# Improving a nanobody against the Tail assembly protein, mutation by mutation

## The starting design

The target is the Tail assembly protein, or possibly one domain of it. The binder is a nanobody, a single antibody domain that usually grips with three loops: CDR1, CDR2 and CDR3. Residues are numbered sequentially along each chain.

Target: MTHDVVTIADVRARRWCVSGAREFCRAHQLDWQQFVREGLPCSVMLATGNDMARQLVEDVRKRSASDGR

Starting binder: QVQLQESGGGLEQPGGSLRLSCATSGVILSDWVIGWYRQAPGKQRELVATFIGDDDIDYADFVEGRFTISRDNAKNTVYLQMNGLRPEDTAVYYCHANDERRPGSPRDNYWGQGTQVTVSS

Predicted complex (target, then binder):
């Protein structure tokens, strides 16, 4: 369950621009403050249709398969 | 144990300045998300400014260049310099931190007790 959430740490792990993530949230009417504090569900990220969101979800699923936590 | 202690709030005139301080313990300022939120009566707590690790600072749009976040790693202290104060800046200001060690780590949010900022109309 906790592995179904994309967080700002996932953005930082790819060394992607944090301001770009903020604009992504604005563009898709997503709660930026929630993203920074708690993350957003993978289903919400995928629903945007955004390619960067899809890649972040893939990262989440890879770490879920290898960590179990 | 994480501890966050705000200070520096007070009463100011429009156009005035205040500097808020957040003394921290148990926080790694260069790695964590750490910064400032505010809450006015009847409103939800909202982001003002935050560090996101070492390289990134995020300011809310309403800041409009009036506030500057900074930190002193040797003193484990985060600051908010507030210039050009307006009555709508009246709120309780909270220091906030969360531990960002790596993807998949538990994300615990920590809050200070808040410091009141009041800007007369």
């Amino acid at each position: 369950m906790t592995h179904d959430v994309v967080t700002i740490a996932d953005v930082r792990a790819r060394r992607w621009c944090v301001s770009g993530a903020r604009e992504f949230c604005r563009a898709h009417q997503l709660d930026w403050q929630q993203f920074v504090r708690e993350g957003l569900p993978c289903s919400v990220m995928l629903a945007t249709g955004n390619d960067m969101a899809r890649q972040l979800v893939e990262d989440v699923r890879k770490r879920s398969a290898s960590d179990g936590r | 144990q994480v501890q966050l202690q705000e200070s520096g709030g007070g009463l100011e005139q429009p156009g005035g300045s205040l500097r808020l301080s957040c003394a921290t313990s148990g926080v790694i300022l260069s790695d964590w998300v750490i910064g400032w939120y505010r809450q006015a009566p009847g409103k939800q707590r909202e982001l003002v400014a935050t560090f996101i690790g070492d390289d990134d600072i995020d300011y809310a749009d309403f800041v409009e260049g009036r506030f500057t976040i900074s930190r002193d790693n040797a003193k484990n202290t985060v600051y908010l310099q507030m210039n050009g104060l307006r009555p709508e800046d009246t709120a309780v200001y909270y220091c906030h931190a969360n531990d960002e060690r790596r993807p998949g780590s538990p994300r615990d949010n920590y809050w200070g007790q808040g410091t009141q900022v009041t800007v007369s109309s």

Every structure and every effect on binding described here is computed by modelling the interface; none is measured in a laboratory.

How does the starting design sit? The model cannot settle on a placement, so none of its contacts can be trusted. Its CDR2 is rich in acids (D54, D55, D56, D58), while the target carries many arginines. Each trial below changes the working design, which is replaced only when a trial is predicted to beat it.

## Trial 1: I52→Y and D56→I

Problem: Both residues lie in CDR2. One mutation turns an aliphatic side chain into an aromatic one; the other turns an acid into an aliphatic. The old contacts are unknown. Estimate whether I52→Y with D56→I improves, impairs, or maintains binding.

Solution: Likely impairs. The prediction is worse, and the working design stays as it was. No reliable placement appears, so the new contacts are unknown too. Losing a negative charge against an arginine-rich target may contribute, but the pair cannot be separated.

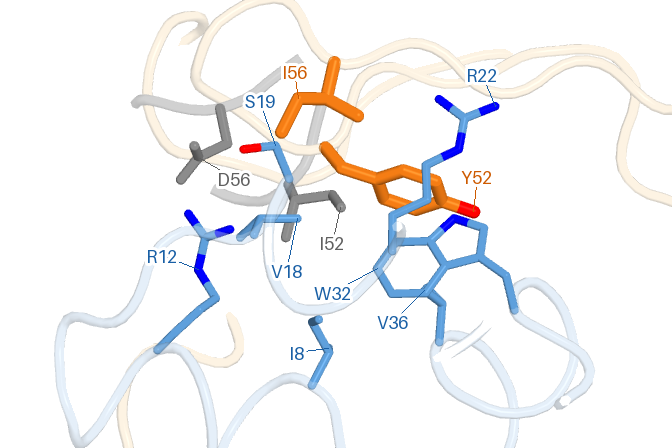
Close-up of I52→Y and D56→I, with the old side chains in gray, the new ones in orange and target residues including I8, R12 and V18 in blue. Throughout, dashed lines are the polar contacts of just the one model drawn; only those that persist from model to model count as bonds in the text.

## Trial 2: H96→W and G104→Y

Problem: Two CDR3 positions gain large aromatic rings, one replacing histidine and the other replacing glycine, which has no side chain. What either touched beforehand is unresolved. Tell me whether H96→W plus G104→Y affects how the binder binds the target.

Solution: It seems to: predicted binding weakens, and the mutations are dropped. The modelled complex remains unsettled, so nothing shows which ring is at fault, or why.

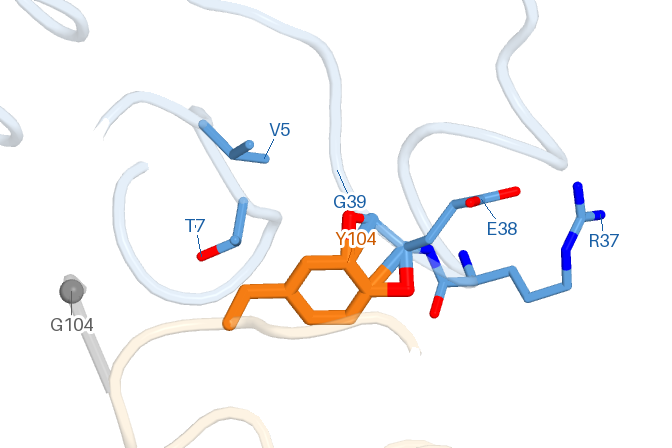
Close-up of G104→Y, with target residues including V5, T7, R37 and E38.

## Trial 3: I52→L, P103→R and G104→F

Problem: In CDR2, isoleucine becomes its isomer leucine. In CDR3, proline becomes a positively charged arginine and glycine becomes phenylalanine. The starting contacts are still undefined. What happens to binding if we go with all three?

Solution: It gets weaker, according to the prediction, and the working design is kept. With no dependable pose, the contacts offer no explanation, and the result condemns the trio rather than any one member.

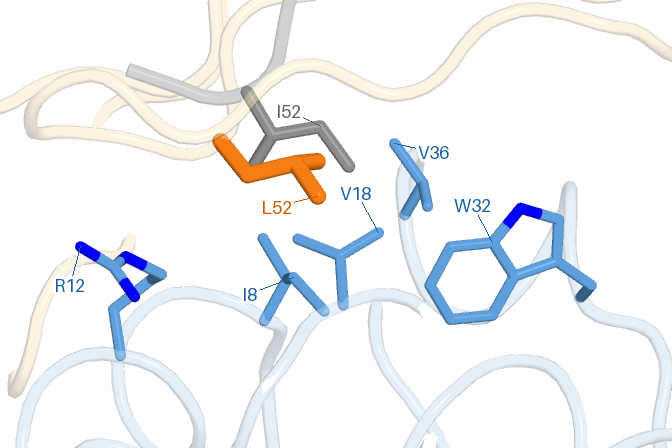
Close-up of I52→L, with target residues including I8, V18 and V36.

## Trial 4: D54→G, P103→R and G104→F

Problem: The same two CDR3 mutations return, now beside a CDR2 change that strips an acidic side chain down to glycine. The earlier contacts of D54, P103 and G104 cannot be read. I hope you don't mind my asking, but does this combination reduce how well the binder holds onto the target?

Solution: Yes, the predicted hold is reduced, and none of the three is carried forward. The pose is again uncertain. P103→R and G104→F now appear in two weaker combinations, though neither has been tested alone.

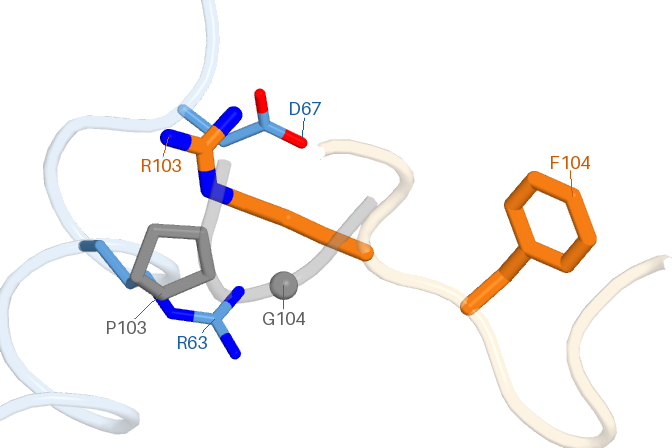
Close-up of P103→R and G104→F, with target residues R63 and D67.

## Trial 5: D31→W, D54→Y and H96→Q

Problem: This trial touches all three loops: D31 in CDR1, D54 in CDR2 and H96 in CDR3. Two acids become aromatic, and histidine becomes a neutral amide. Their old partners are unknown. Predict the consequence for target engagement.

Solution: Probably weaker engagement, so the working design stands. The model still finds no firm placement, and the cause stays open among three simultaneous changes.

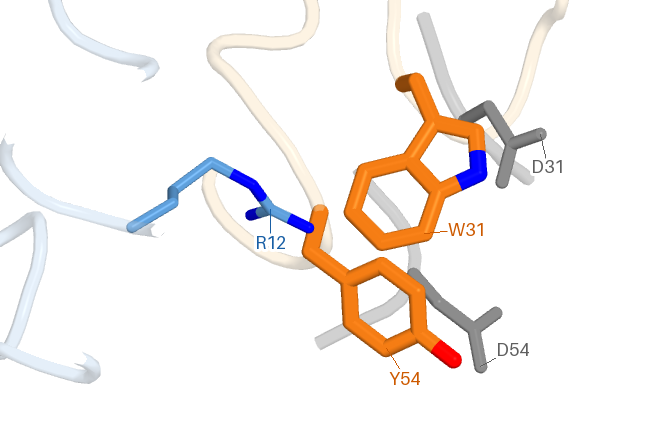
Close-up of D31→W and D54→Y, with target residue R12.

## Trial 6: E100→L and P103→A

Problem: Both positions are in CDR3. An acid becomes a greasy leucine, and a rigid proline becomes a small alanine. Neither has a trustworthy contact to lose. Does the pair improve complementarity at the interface with the target?

Solution: No, predicted binding is about unchanged, and the working design is retained. The placement remains unclear. At least in this pairing, removing the charge of E100 carries no visible penalty.

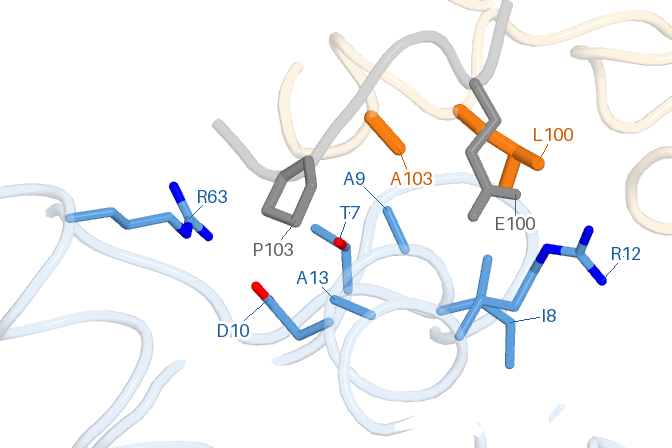
Close-up of E100→L and P103→A, with target residues including T7, I8, R12 and R63.

## Trial 7: V33→Y and H96→S

Problem: In CDR1, a compact valine becomes a bulky tyrosine; in CDR3, histidine becomes a small serine. Their previous contacts are unresolved. Estimate whether V33→Y with H96→S improves, impairs, or maintains binding.

Solution: Likely impairs, and both mutations are left behind. No convincing pose emerges, so the model cannot say whether the added bulk, the lost ring or both matter.

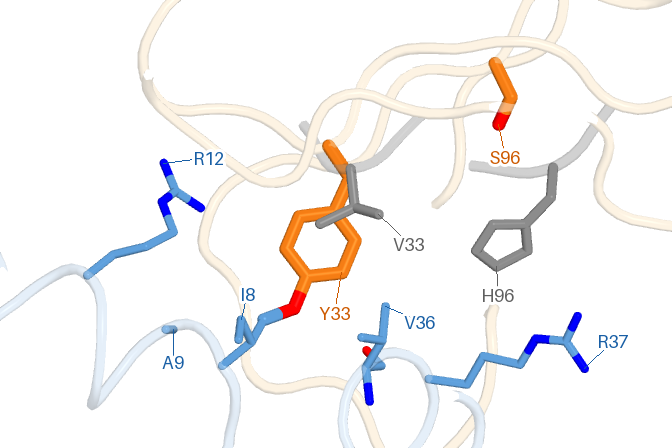
Close-up of V33→Y and H96→S, with target residues including I8, V36 and R37.

## Trial 8: I52→L, E100→L and G104→F

Problem: Three mutations seen earlier in other company now come together, one in CDR2 and two in CDR3. Before them, no contact is defined. Tell me whether the set affects how the binder binds the target.

Solution: It seems to: predicted binding improves by a large margin, and this becomes the working design. Contacts can now be read. L52 nestles against the target's I8, V18 and V36, and its backbone hydrogen-bonds to R12. L100 rests on T7 and E38, and F104 lies against S64. The likely reason is added nonpolar surface, but the credit belongs to the set.

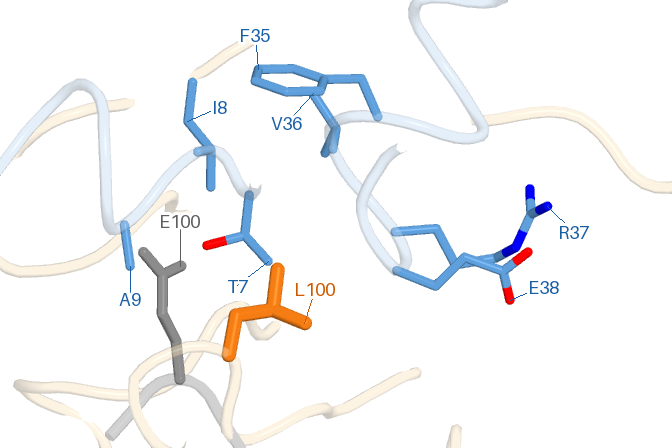
Close-up of E100→L, with target residues including T7, V36, R37 and E38.

## Trial 9: P103→R

Problem: P103, in CDR3, now sits against the target's D67. The mutation puts a long, positive side chain there. What happens to binding if we go with P103→R?

Solution: It improves, by prediction, and R103 joins the working design. Yet R103 lies near the target's R63, which has the same charge, and the backbone hydrogen bond from L52 to R12 disappears. Those contacts do not explain the gain. The same mutation sat in two weaker combinations earlier, so its value seems to depend on its surroundings.

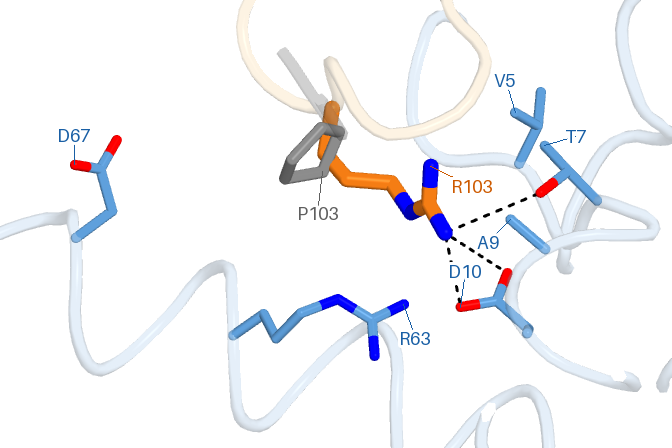
Close-up of P103→R, with target residues including R63 and D67.

## Trial 10: Y59→S, N98→E and R103→Y

Problem: Y59, in CDR2, makes only slight contact with the target's R22. In CDR3, the side chain of N98 hydrogen-bonds to the backbone of R37, and R103 sits near R63. I hope you don't mind my asking, but does changing all three reduce how well the binder holds onto the target?

Solution: Yes, the predicted hold is greatly reduced, and the working design is unchanged. The model loses its confident placement altogether. Losing N98's hydrogen bond may contribute, but three mutations share the blame. Removing the like charge at 103 does not rescue the group.

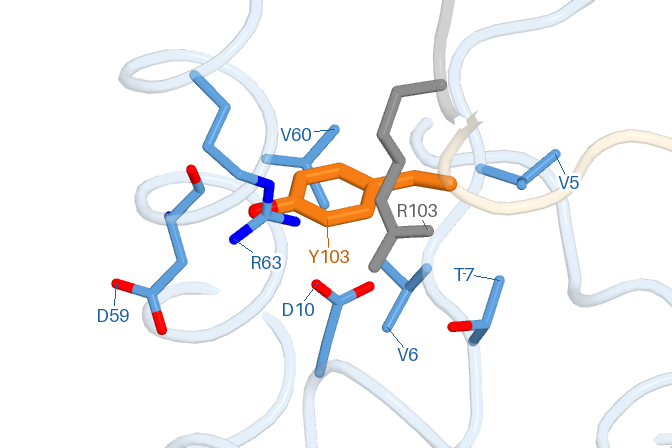
Close-up of R103→Y, with target residues including V5, T7, D10 and R63.

## Trial 11: G53→L

Problem: G53, in CDR2, has no side chain to offer, but its backbone hydrogen-bonds to the target's R12. Leucine adds a nonpolar side chain. Predict the consequence of G53→L for target engagement.

Solution: Probably no real change in engagement, so G53 stays. L53 gains contact with I8, A9 and R12, but the backbone hydrogen bond goes, and neighboring L52 loses its touch on I8. The gains and losses plausibly cancel.

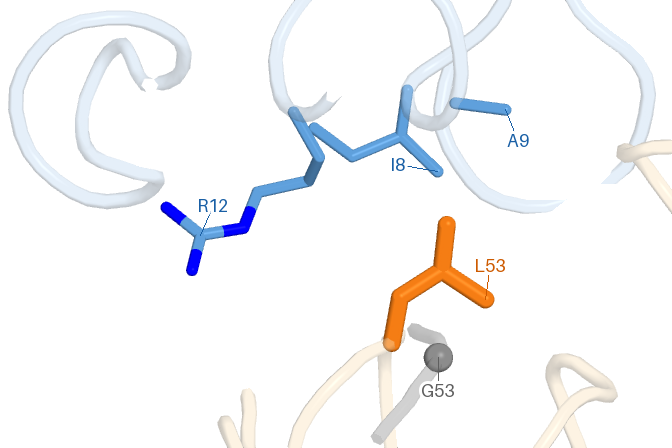
Close-up of G53→L, with target residues I8, A9 and R12.

## Trial 12: D54→G and D58→S

Problem: Both acids are in CDR2. D54 forms a salt bridge with the target's R12 and rests against it. D58 forms a salt bridge with R22, and also hydrogen-bonds to W32 and lies against it. Does replacing both improve complementarity at the interface with the target?

Solution: Yes, predicted binding improves, and both mutations enter the working design. G54 merely grazes R12. S58 gives up the salt bridge but keeps both its contacts with W32. Fewer contacts with a better outcome is something the contacts alone do not explain; perhaps crowding so many acids together carries a cost.

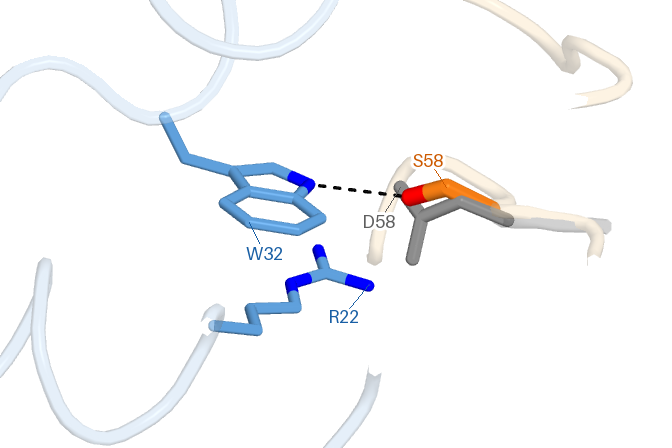
Close-up of D58→S, with target residues R22 and W32.

## Trial 13: D56→Y, Y59→Q and L100→F

Problem: In CDR2, D56 forms a salt bridge with the target's R12 and touches V18, while Y59 hydrogen-bonds to R22 through its backbone. In CDR3, L100 rests on T7 and E38. Estimate whether changing all three improves, impairs, or maintains binding.

Solution: Likely impairs, and severely; the working design is kept. The confident pose vanishes. Tyrosine cannot supply the negative charge that D56 offers R12, a plausible part of the loss, though the other two mutations may add to it.

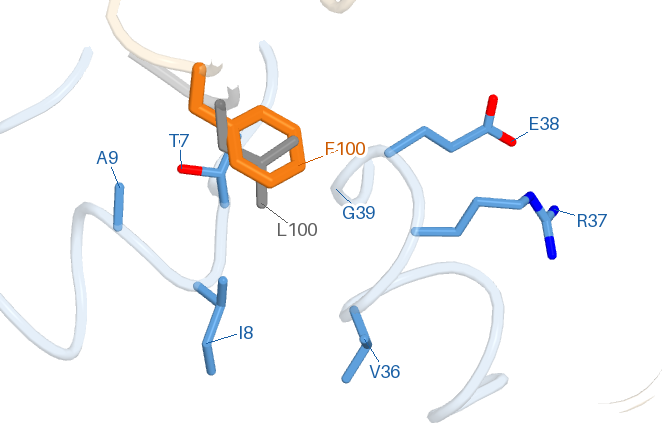
Close-up of L100→F, with target residues including T7, V36 and E38.

## Trial 14: N109→G

Problem: N109, late in CDR3, hydrogen-bonds to the target's E38. Glycine removes the side chain. Tell me whether N109→G affects how the binder binds the target.

Solution: It doesn't appear to: predicted binding is about the same, and N109 remains in the working design. G109 keeps no lasting contact, which suggests that the lost hydrogen bond contributes little.

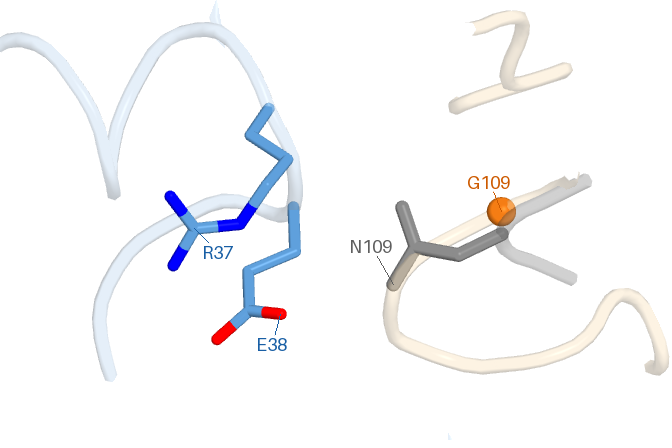
Close-up of N109→G, with target residues R37 and E38.

## Trial 15: D56→Q

Problem: D56 in CDR2 still pairs with the target's R12 and touches V18. Glutamine is polar but uncharged, and here it is the only change. What happens to binding if we go with D56→Q?

Solution: It gets much weaker in the prediction, and D56 stays. The model no longer finds a confident placement. With nothing else altered, the effect belongs to this position, and the missing negative charge is the likely reason.

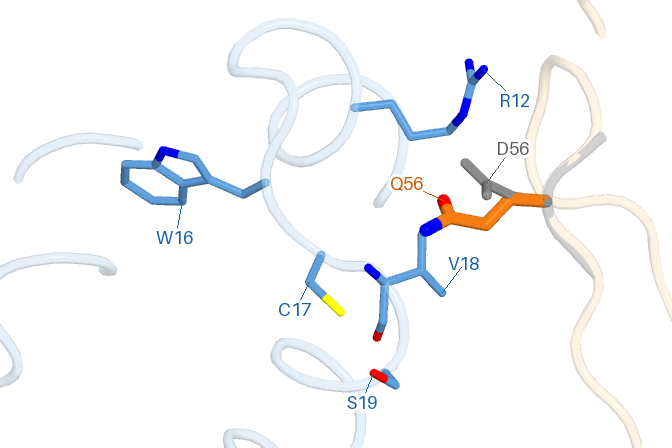
Close-up of D56→Q, with target residues including R12 and V18.

## Trial 16: G54→Y, D56→E and S58→T

Problem: All three positions are in CDR2. G54 grazes the target's R12, D56 forms a salt bridge with R12 and touches V18, and S58 hydrogen-bonds to W32 and lies against it. I hope you don't mind my asking, but does this trio reduce how well the binder holds onto the target?

Solution: Yes, the predicted hold is reduced, and the working design stands. Y54 finds no stable partner. E56 still touches R12 and V18, but without the salt bridge. T58 keeps its contact with W32 but not the hydrogen bond, and G53's backbone bond to R12 is lost. Glutamate has the right charge but is longer, so size may matter too; the trio hides each share.

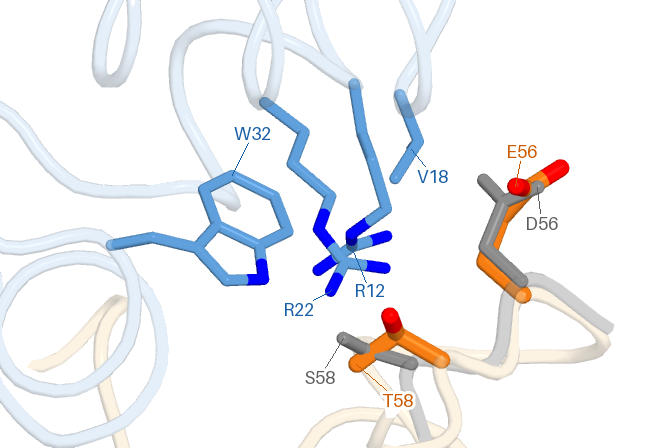
Close-up of D56→E and S58→T, with target residues R12, V18, R22 and W32.

## Trial 17: V33→Y and D56→W

Problem: V33 in CDR1 brushes the target's I8 and V36. D56 in CDR2 holds its salt bridge with R12 and its contact with V18. Both become large aromatics. Predict the consequence of V33→Y with D56→W for target engagement.

Solution: Probably far weaker engagement, so neither is adopted. The confident pose is lost again. Tryptophan has no negative charge for R12, a likely contributor, while the share due to V33→Y is unknown.

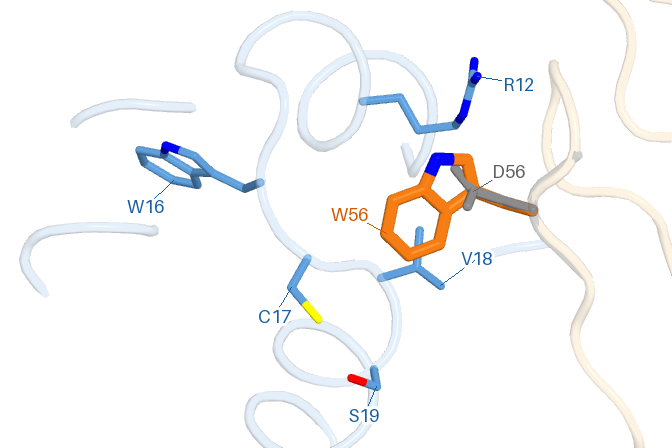
Close-up of D56→W, with target residues including R12, W16 and V18.

## The final design

The overall best is the working design left by trial 12. It carries I52→L, D54→G, D58→S, E100→L, P103→R and G104→F, and it is predicted to bind far better than the start, now with a confident pose.

Final binder: QVQLQESGGGLEQPGGSLRLSCATSGVILSDWVIGWYRQAPGKQRELVATFLGGDDISYADFVEGRFTISRDNAKNTVYLQMNGLRPEDTAVYYCHANDLRRRFSPRDNYWGQGTQVTVSS

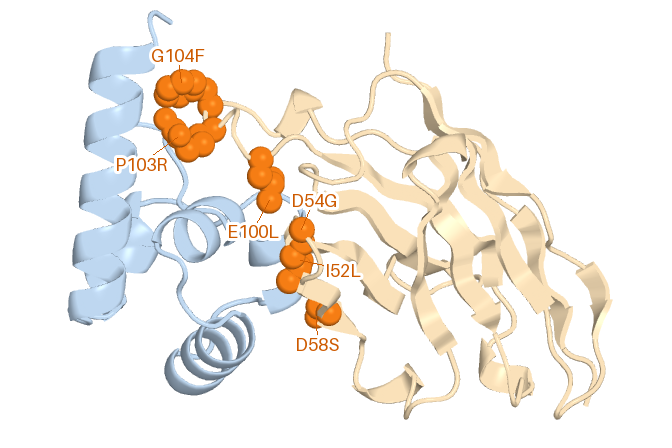
The whole final complex, with the target in pale blue, the binder in pale orange and the side chains that differ from the start shown as orange spheres.

## What does this target want from a binder?

The predictions favor an acid at position 56 above all, specifically aspartate, facing the target's R12. Glutamine alone is enough to lose the pose, and every other replacement tried there falls too, though in company.

Beside it, the target's I8, V18 and V36 form a nonpolar patch that suits leucine at 52. Position 53 tolerates glycine or leucine about equally. Glycine at 54 and serine at 58 are favored as a pair, with serine meeting W32. More acid is therefore not always better, even near arginines.

In CDR3, leucine at 100 meets T7 and E38, and phenylalanine at 104 lies against D67 in the final model. Both arrived with L52, so their separate worth is unproven. Arginine at 103 is favored in this setting, despite its closeness to R63. N98 is worth keeping for its hydrogen bond to the backbone of R37, while N109 looks expendable.

H96 also touches R37, and all three combinations that replaced it fell. The framework helps as well: Y37 and W111 lie against R37, L47 meets Q33, and D61 forms a salt bridge with R22.

What should be avoided? Chiefly, removing the charge at 56. Tyrosine at 33 is also doubtful, having fallen in both its combinations. And a mutation that fails in one background deserves another look in a better one, as P103→R shows.